Target, a LysM domain-containing protein from the Microgenomates group: MPKTYQVKTGDDLWQIAEDFYGSGYNWVSIAQENNLSNPNMIYPDQKLIIPRAAVIKPEAAEMTVFGPVIESGQYVVEKGDHLWGIAVRAYSDGYQWTTIAQANEIANPDVINPGDVLTLPRK

Starting binder, an 89-residue helical minibinder: MKEDIKKLIRKALSIGMAVLQGNNEEIEKGFEELIEAMEEFVEKFPDDPSAKVVLSIFRQQYEEAKAGNPIEAIIQVFEILKEMKKREQ

Modelled complex:
Amino acid sequence: MPKTYQVKTGDDLWQIAEDFYGSGYNWVSIAQENNLSNPNMIYPDQKLIIPRAAVIKPEAAEMTVFGPVIESGQYVVEKGDHLWGIAVRAYSDGYQWTTIAQANEIANPDVINPGDVLTLPRK
Amino acid sequence: MKEDIKKLIRKALSIGMAVLQGNNEEIEKGFEELIEAMEEFVEKFPDDPSAKVVLSIFRQQYEEAKAGNPIEAIIQVFEILKEMKKREQ
């Protein structure tokens, strides 16, 4: 049976979806069920139907949104890469881009080139 | 910074809806607004080097969306914003 949720001040559809499904990507399920043409037009005290829906995850096992998990201590940069995504793939934490930049003496994190070999510090 | 990240999430949700609707004009408008909001975020938090990295990635993903990959682009945006929100908790 679908549940209803009373919107609170400061809510956004992403957070509501995270709370009910364990995935913010289920915001699409809520928006569709409630015929929301603008997902940001939700108001305190509004009642939203929280449908029964499969949990939506954008990644398969051993993948991240930025590509396959990296378990090695080195990585050859590919077209379209950025340090944030490499950090997510290597450490599950995009903020660790600083660790990669420091280990590879990268002054400008926006400047990595396909074919560059990056050291990925491991414990 | 919590409210600043919520503003970015709202911009991303607008893009997500435009992508679901297949509305290229609204996708581009949404990315321009997201980037403008992220530029304001960078200006507001000048001591945060990750903010500049995120801005660069949002610009890169806007180019990917224009090149015909809007679903992949907005998913990267959502994942980055999810990490930013998690760090602020």

The binder's first helix faces the target around Trp27, Pro39 and Asn40. Its third faces target His82, Trp84, Trp97 and Asp110, and its fourth runs across target Trp14, Tyr25, Phe66 and Tyr95. All structures and binding outcomes here are computed predictions, and none was measured in an assay. Substitutions always refer to the binder.

## Mutant 1

Binder Lys6 hydrogen-bonds to the target's Gly10 backbone, Ile57 rests on target His82 and Trp84, and Gln76 touches target Phe66 and hydrogen-bonds to His82. Would K6S, I57Q and Q76Y compromise the binder's hold?

Yes, the predicted hold loosens. Ser6 finds no lasting partner, Gln57 bonds to target His82 but leaves Trp84, and Tyr76 keeps only target Phe66. Any of these losses could matter.

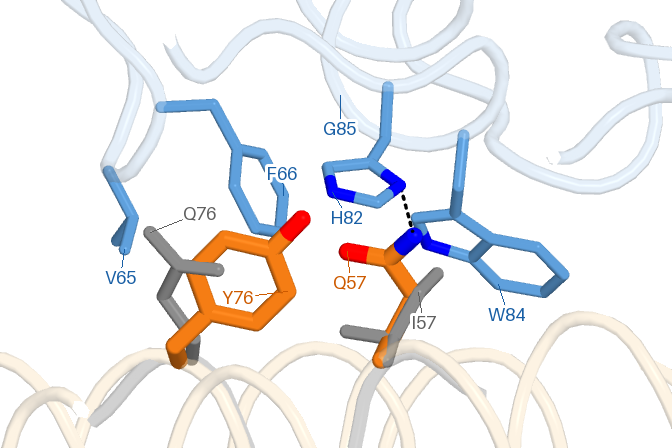
Q76Y and I57Q near target Phe66, His82 and Trp84, with old side chains gray, new ones orange and target residues blue. Each close-up shows one of several predicted models, with close polar atoms joined by dashes; the text follows the consensus of the predictions, so the two can differ.

## Mutant 2

Does Q76V alone, replacing the amide that meets target Phe66 and His82, reduce affinity?

Yes, it reduces predicted affinity. Val76 still touches target Phe66 but cannot hydrogen-bond to His82, and binder Gln60 loses its bond to the target's Gly80 backbone. Nonpolar contact alone seems insufficient here.

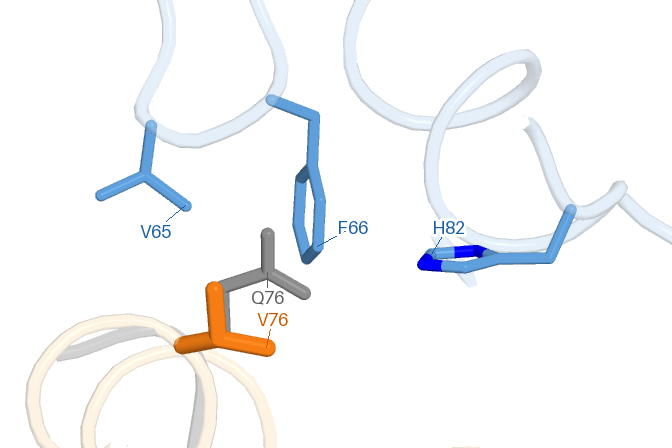
Q76V beside target Val65, Phe66 and His82.

## Mutant 3

Binder Leu13 lies against target Trp27 and Pro39. Is a colleague right that L13M binds more poorly?

No, predicted binding is comparable, and the working design stays unchanged. Flexible Met13 also reaches target Leu13 and Trp14, but contacts lost elsewhere, including binder Leu20 with target Trp27, may offset that gain.

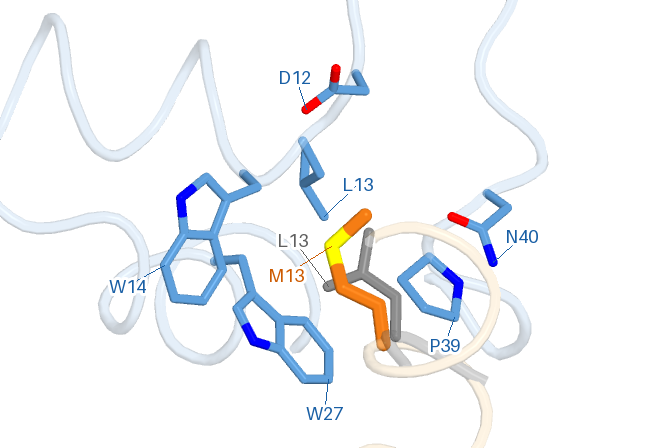
L13M among target Leu13, Trp14, Trp27 and Pro39.

## Mutant 4

Binder Leu13 meets target Trp27 and Pro39, Ser50 touches target Tyr95 and hydrogen-bonds to Trp97, and Ile57 covers target His82 and Trp84. With L13F, S50G and I57T, is binding less or more avid?

Far less avid, by prediction. No reliable bound arrangement emerges, so contacts cannot explain it. A rigid ring may crowd position 13, glycine may loosen the helix, and threonine offers less nonpolar surface.

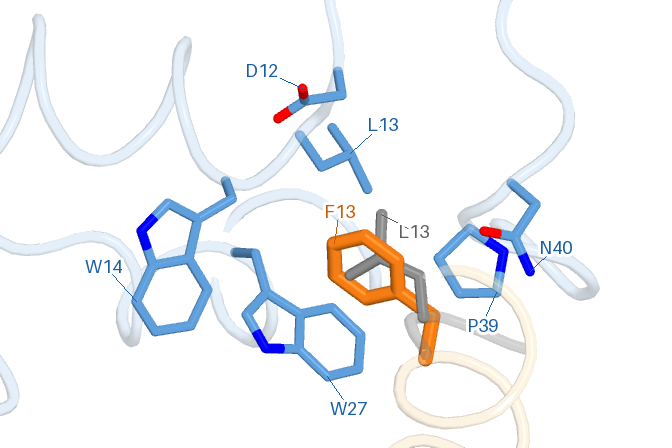
L13F with target Trp14, Trp27 and Pro39.

## Mutant 5

Binder Leu13 touches target Trp27 and Pro39, and Lys82 touches target Trp14. Binder Glu83 bonds to target Trp84 and the Gly94 backbone, close to Asp93. Is combining L13M, K82N and E83Q harmful or helpful?

Helpful for predicted binding, and this becomes the working design. Met13 again extends its reach, Asn82 keeps target Trp14, and Gln83 retains packing on target Trp84 and the Gly94 bond. Since L13M alone was neutral, relief of repulsion from target Asp93 is a plausible reason, though E83Q is not isolated.

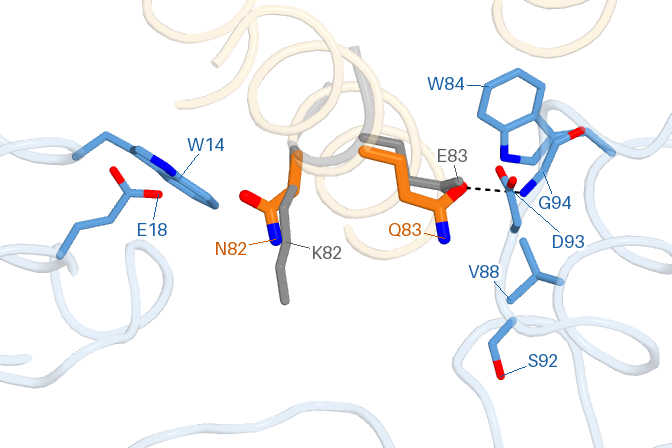
E83Q and K82N near target Trp14, Trp84, Asp93 and Gly94.

## Mutant 6

Binder Gln21 grazes target Ser37, and Met84 grazes target Tyr95. Binder Lys85 touches target Trp14, hydrogen-bonds to Gln15 and forms a salt bridge with Glu18. Do Q21N, M84F and K85M make a weaker binder?

Yes, a weaker one in the model. Phe84 settles against target Trp84 and Tyr95, but Asn21 and Met85 hold no steady contacts. Losing lysine's polar interactions probably outweighs the added packing.

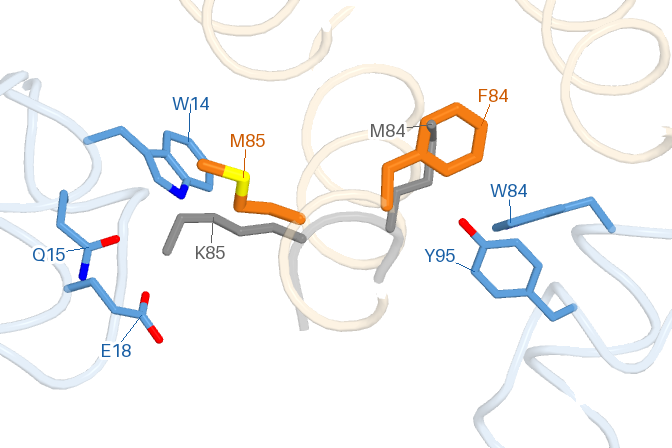
K85M and M84F near target Gln15, Glu18, Trp84 and Tyr95.

## Mutant 7

Binder Ile57 contacts target His82 and Trp84, Gln76 contacts target Phe66 and His82, and Ile80 contacts target Phe66 and Trp84. Would I57S, Q76F and I80F compromise the hold?

Yes, severely, in the prediction. The complex is too uncertain to read contacts from. Serine removes nonpolar surface, Phe76 cannot replace the amide's hydrogen bond, and the new rings may crowd each other.

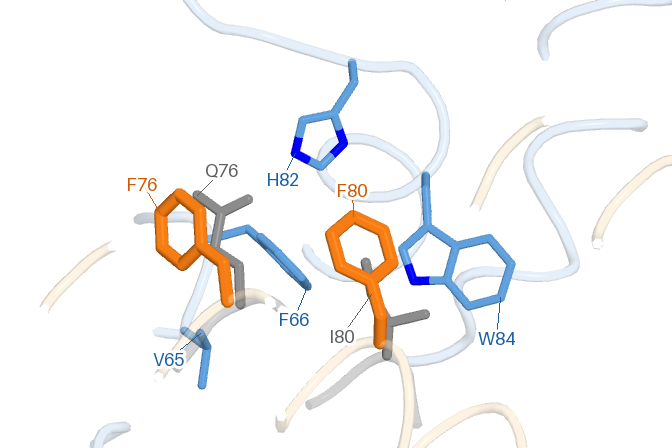
Q76F and I80F beside target Phe66, His82 and Trp84.

## Mutant 8

Binder Ser14 and Ser56 hydrogen-bond to target Asn40 and Asp110, respectively, while Arg87 leans on target Tyr95. Do S14R, S56K and R87I reduce affinity?

Yes, predicted affinity falls sharply. Arg14 shifts to target Asn38, Lys56 touches target Asp110 without a salt bridge, and Ile87 keeps target Tyr95. Both serine bonds vanish, along with those of binder Gln60 and Gln76, which likely explains much of the drop.

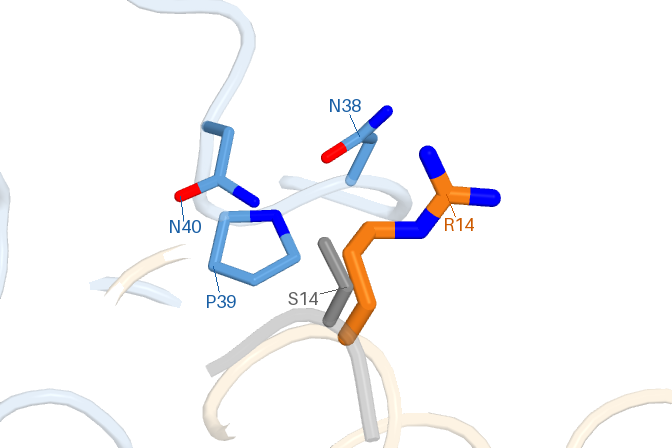
S14R near target Asn38, Pro39 and Asn40.

## Mutant 9

Binder Ile9 touches target Trp14, Ser50 meets target Tyr95 and bonds to Trp97, and Ser56 bonds to target Asp110. Is a colleague right to expect poorer binding from I9W, S50M and S56K?

Yes, predicted binding is much poorer. Trp9 keeps target Trp14, Met50 lies on target Trp84 and Tyr95 without the Trp97 bond, and Lys56 only brushes target Asp110. The serines seem to supply short hydrogen bonds that these longer side chains cannot reproduce.

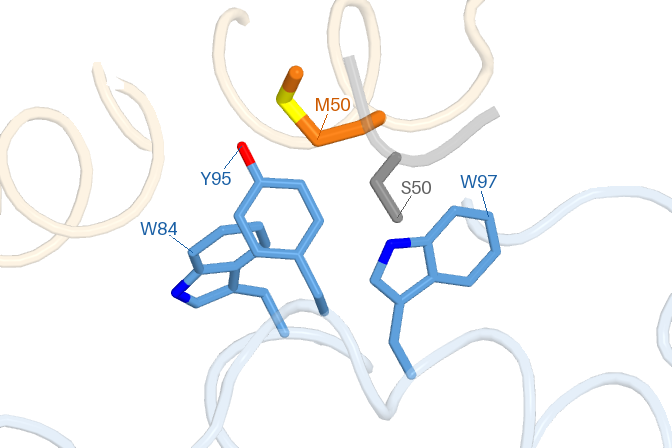
S50M among target Trp84, Tyr95 and Trp97.

## Mutant 10

Binder Ile9 and Asn82 both touch target Trp14, while Ile80 sits against target Phe66 and Trp84. Do I9A, I80F and N82W give less or more avid binding?

Much less avid, as modelled, with no dependable placement of the binder. Mutant 7 shares both I80F and this result, suggesting that a ring fits poorly at position 80, but the other substitutions could also be responsible.

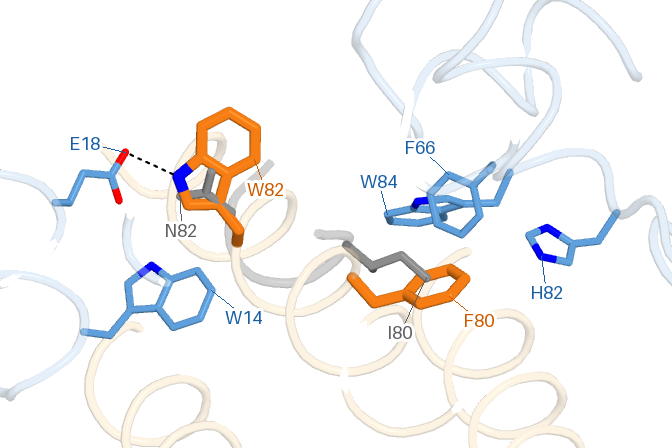
I80F and N82W near target Trp14, Phe66 and Trp84.

## Mutant 11

Binder Met13 spans target Leu13, Trp14, Trp27 and Pro39. Binder Gln76 bonds to target His82, and Gln83 to the target's Gly94 backbone. Are M13I, Q76A and Q83M harmful or helpful?

Harmful to predicted binding. Ile13 trades target Leu13 and Trp14 for Asn40, Ala76 touches only target Phe66, and Met83 lies on target Trp84 and Val88. Both amide hydrogen bonds disappear, and mutant 2 suggests that the loss at 76 contributes.

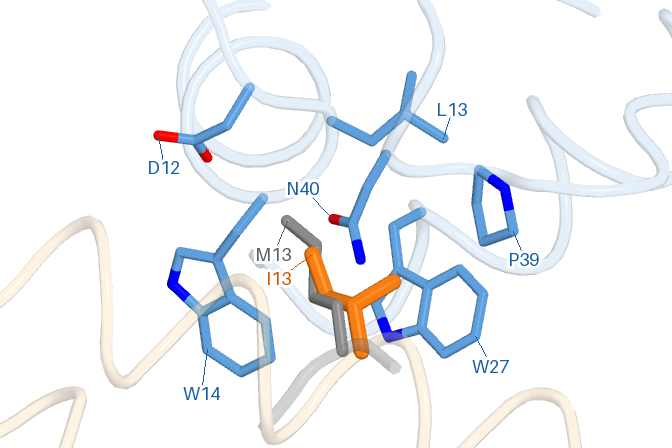
M13I among target Trp14, Trp27, Pro39 and Asn40.

## Mutant 12

Binder Arg10 lies against target Asn40 and bonds to it through the backbone, Ser14 also bonds to it, and Arg87 touches target Tyr95. Do R10L, S14E and R87K make a weaker binder?

No, a stronger one by prediction, and it becomes the working design. Leu10 and Glu14 preserve the bonds to target Asn40, and Lys87 keeps target Tyr95. Binder Leu10 and Lys6 now pack against target Asp12, which may help, although no substitution can be credited separately.

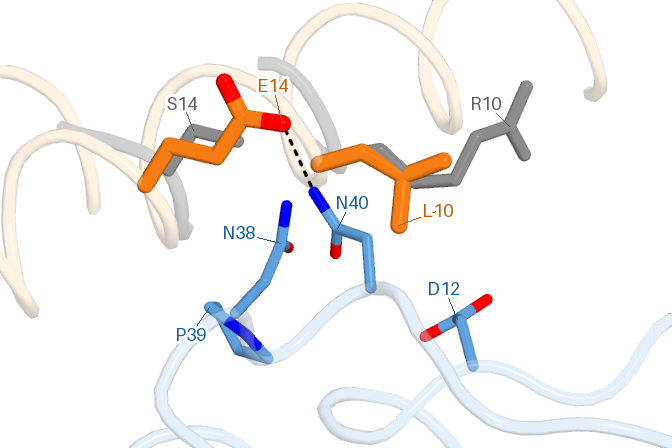
R10L and S14E beside target Asp12 and Asn40.

## Mutant 13

Binder Ile57 covers target His82 and Trp84, and Met84 skims target Trp84 and Tyr95. Binder Glu79 hydrogen-bonds to target Tyr25 and touches Val65 and Phe66, close to acidic Glu59. Would I57A, E79K and M84L compromise the hold?

Yes, the predicted hold weakens greatly, and no trustworthy complex remains to show why. Any attraction between Lys79 and target Glu59 apparently cannot compensate for the rest, perhaps including lost packing at 57.

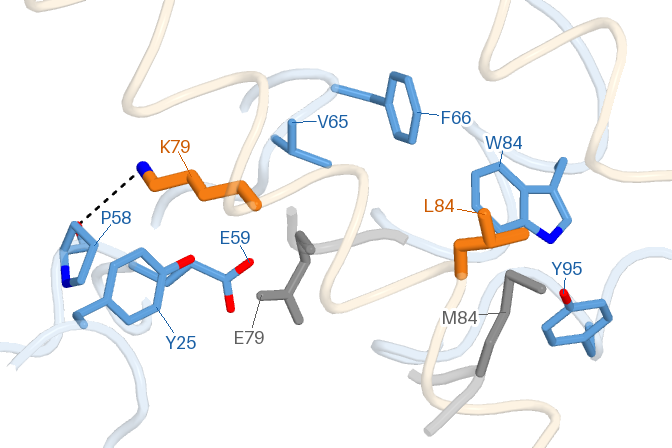
E79K and M84L near target Tyr25, Glu59, Trp84 and Tyr95.

## Mutant 14

Binder Leu10 touches target Asp12 and Asn40, Val53 touches target Trp97 and Pro109, and Lys85 engages target Trp14, Gln15 and Glu18. Do L10R, V53L and K85D reduce affinity?

Yes, computed affinity drops. Arg10 loses target Asp12, Leu53 keeps valine's partners, and Asp85 merely grazes target Gln15. An acid probably suits the neighborhood of target Glu18 poorly, even though binder Lys86 takes over the salt bridge.

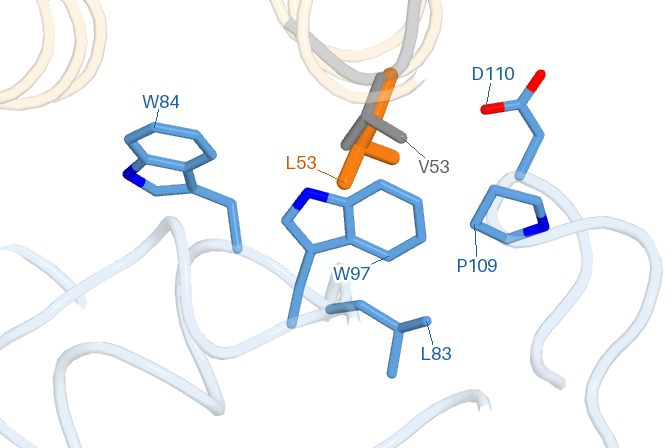
V53L beside target Trp84, Trp97 and Pro109.

## Mutant 15

Binder Leu10 again starts on target Asp12 and Asn40, Met13 on target Leu13, Trp14, Trp27 and Pro39, and Val53 on target Trp97 and Pro109. Is a colleague right that L10R, M13L and V53L bind more poorly?

Yes, the prediction agrees. Arg10 gives up target Asp12, binder Leu13 keeps only target Trp27 and Pro39, and Leu53 gains no partner. Because M13L reverses a once neutral substitution, suspicion falls on the pair shared with mutant 14.

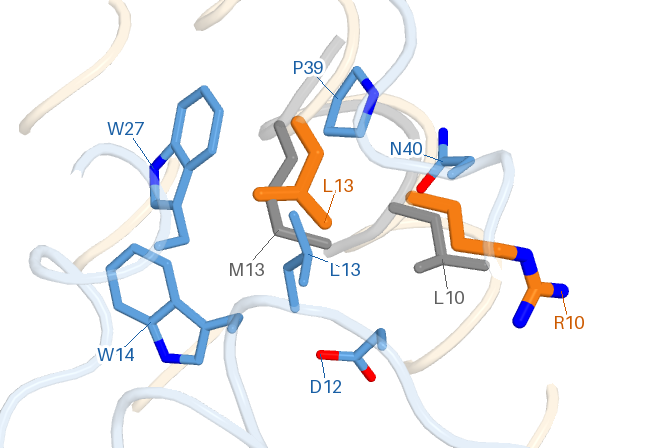
M13L and L10R near target Asp12, Trp14, Trp27 and Asn40.

## Mutant 16

Binder Ile75 rests on target Val65. Does the I75L mutant bind less or more avidly?

More avidly, by prediction, making it the working design. Leu75 only lightly touches target Tyr25, Pro58 and Val65, so contacts do not explain the gain. Leucine's greater preference for helices might.

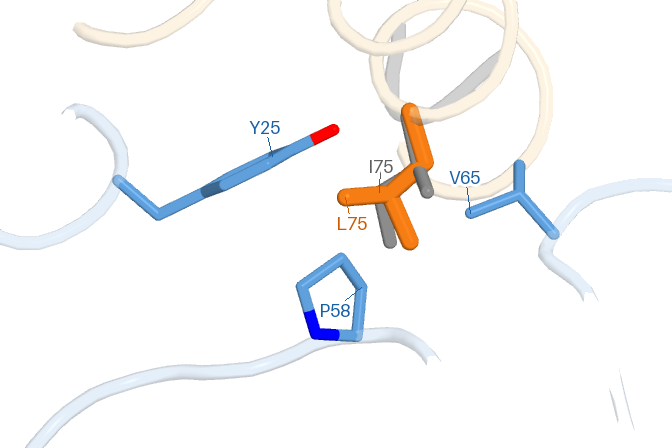
I75L beside target Tyr25, Pro58 and Val65.

## Mutant 17

Binder Val54 touches target Trp84, Leu75 skims target Tyr25, Pro58 and Val65, and Glu79 bonds to target Tyr25 near Glu59. Are V54T, L75A and E79M harmful or helpful?

Very harmful to predicted binding. Thr54 keeps target Trp84, Ala75 only grazes target Val65, and Met79 packs on target Glu59, Val65 and Phe66 without bonding to Tyr25. Those bonds may be worth more than removing a repulsion, though the other substitutions also shed nonpolar surface.

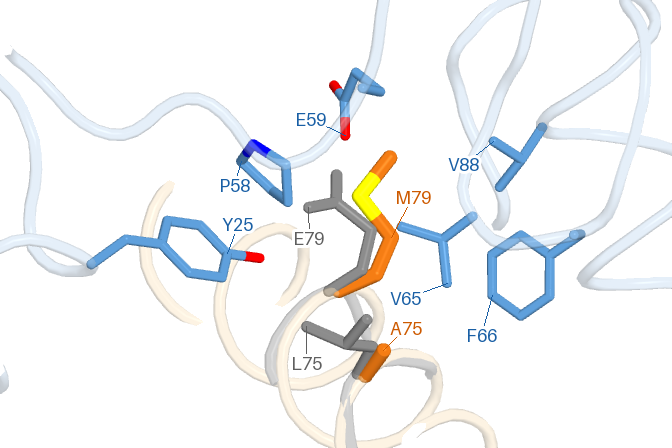
E79M and L75A near target Tyr25, Glu59, Val65 and Phe66.

## What the target wants

The best design is mutant 16, which carries R10L, L13M, S14E, I75L, K82N, E83Q and R87K and is predicted to bind far better than the start.

Its sequence: MKEDIKKLILKAMEIGMAVLQGNNEEIEKGFEELIEAMEEFVEKFPDDPSAKVVLSIFRQQYEEAKAGNPIEAILQVFEILNQMKKKEQ

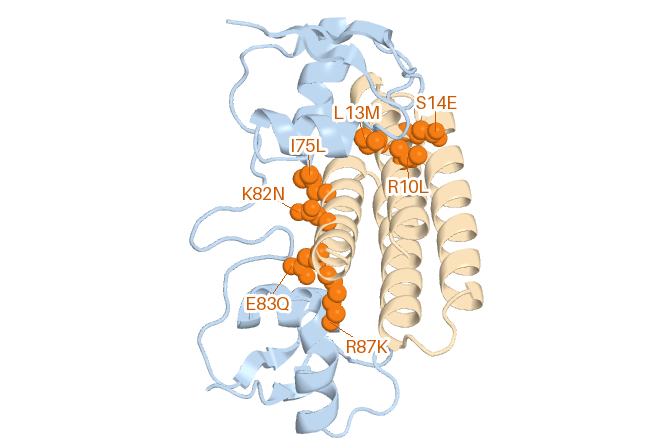
The final complex, with the target pale blue, the binder pale orange and side chains that differ from the start as orange spheres.

The predictions favor aliphatic side chains against the target's rings: binder Met13 (or leucine) and Met17 on target Trp27 and Pro39, Val53 on target Trp97, and Val54, Ile57 and Ile80 on target Trp84. Binder Phe78, never varied, meets target Trp14, Tyr25 and Trp27. Leucine is favored at 75 and, less certainly, at 10.

Around this packing, the predictions favor well-placed polar groups. Binder Gln76 bonds to target His82, Glu14 to target Asn40, Glu79 to target Tyr25, and the small Ser50 and Ser56 to target Trp97 and Asp110. Neutral Gln83 suits the area near target Asp93, and positive Lys85 suits target Glu18.

They disfavor giving up the hydrogen bond at 76, shrinking Ile57 or making it polar, placing a ring at 80, lengthening the serines at 50 and 56, and replacing Glu79 or Lys85. Only the lessons at 75 and 76, and the tolerance at 13, rest on single substitutions, and the others are inferred from combinations.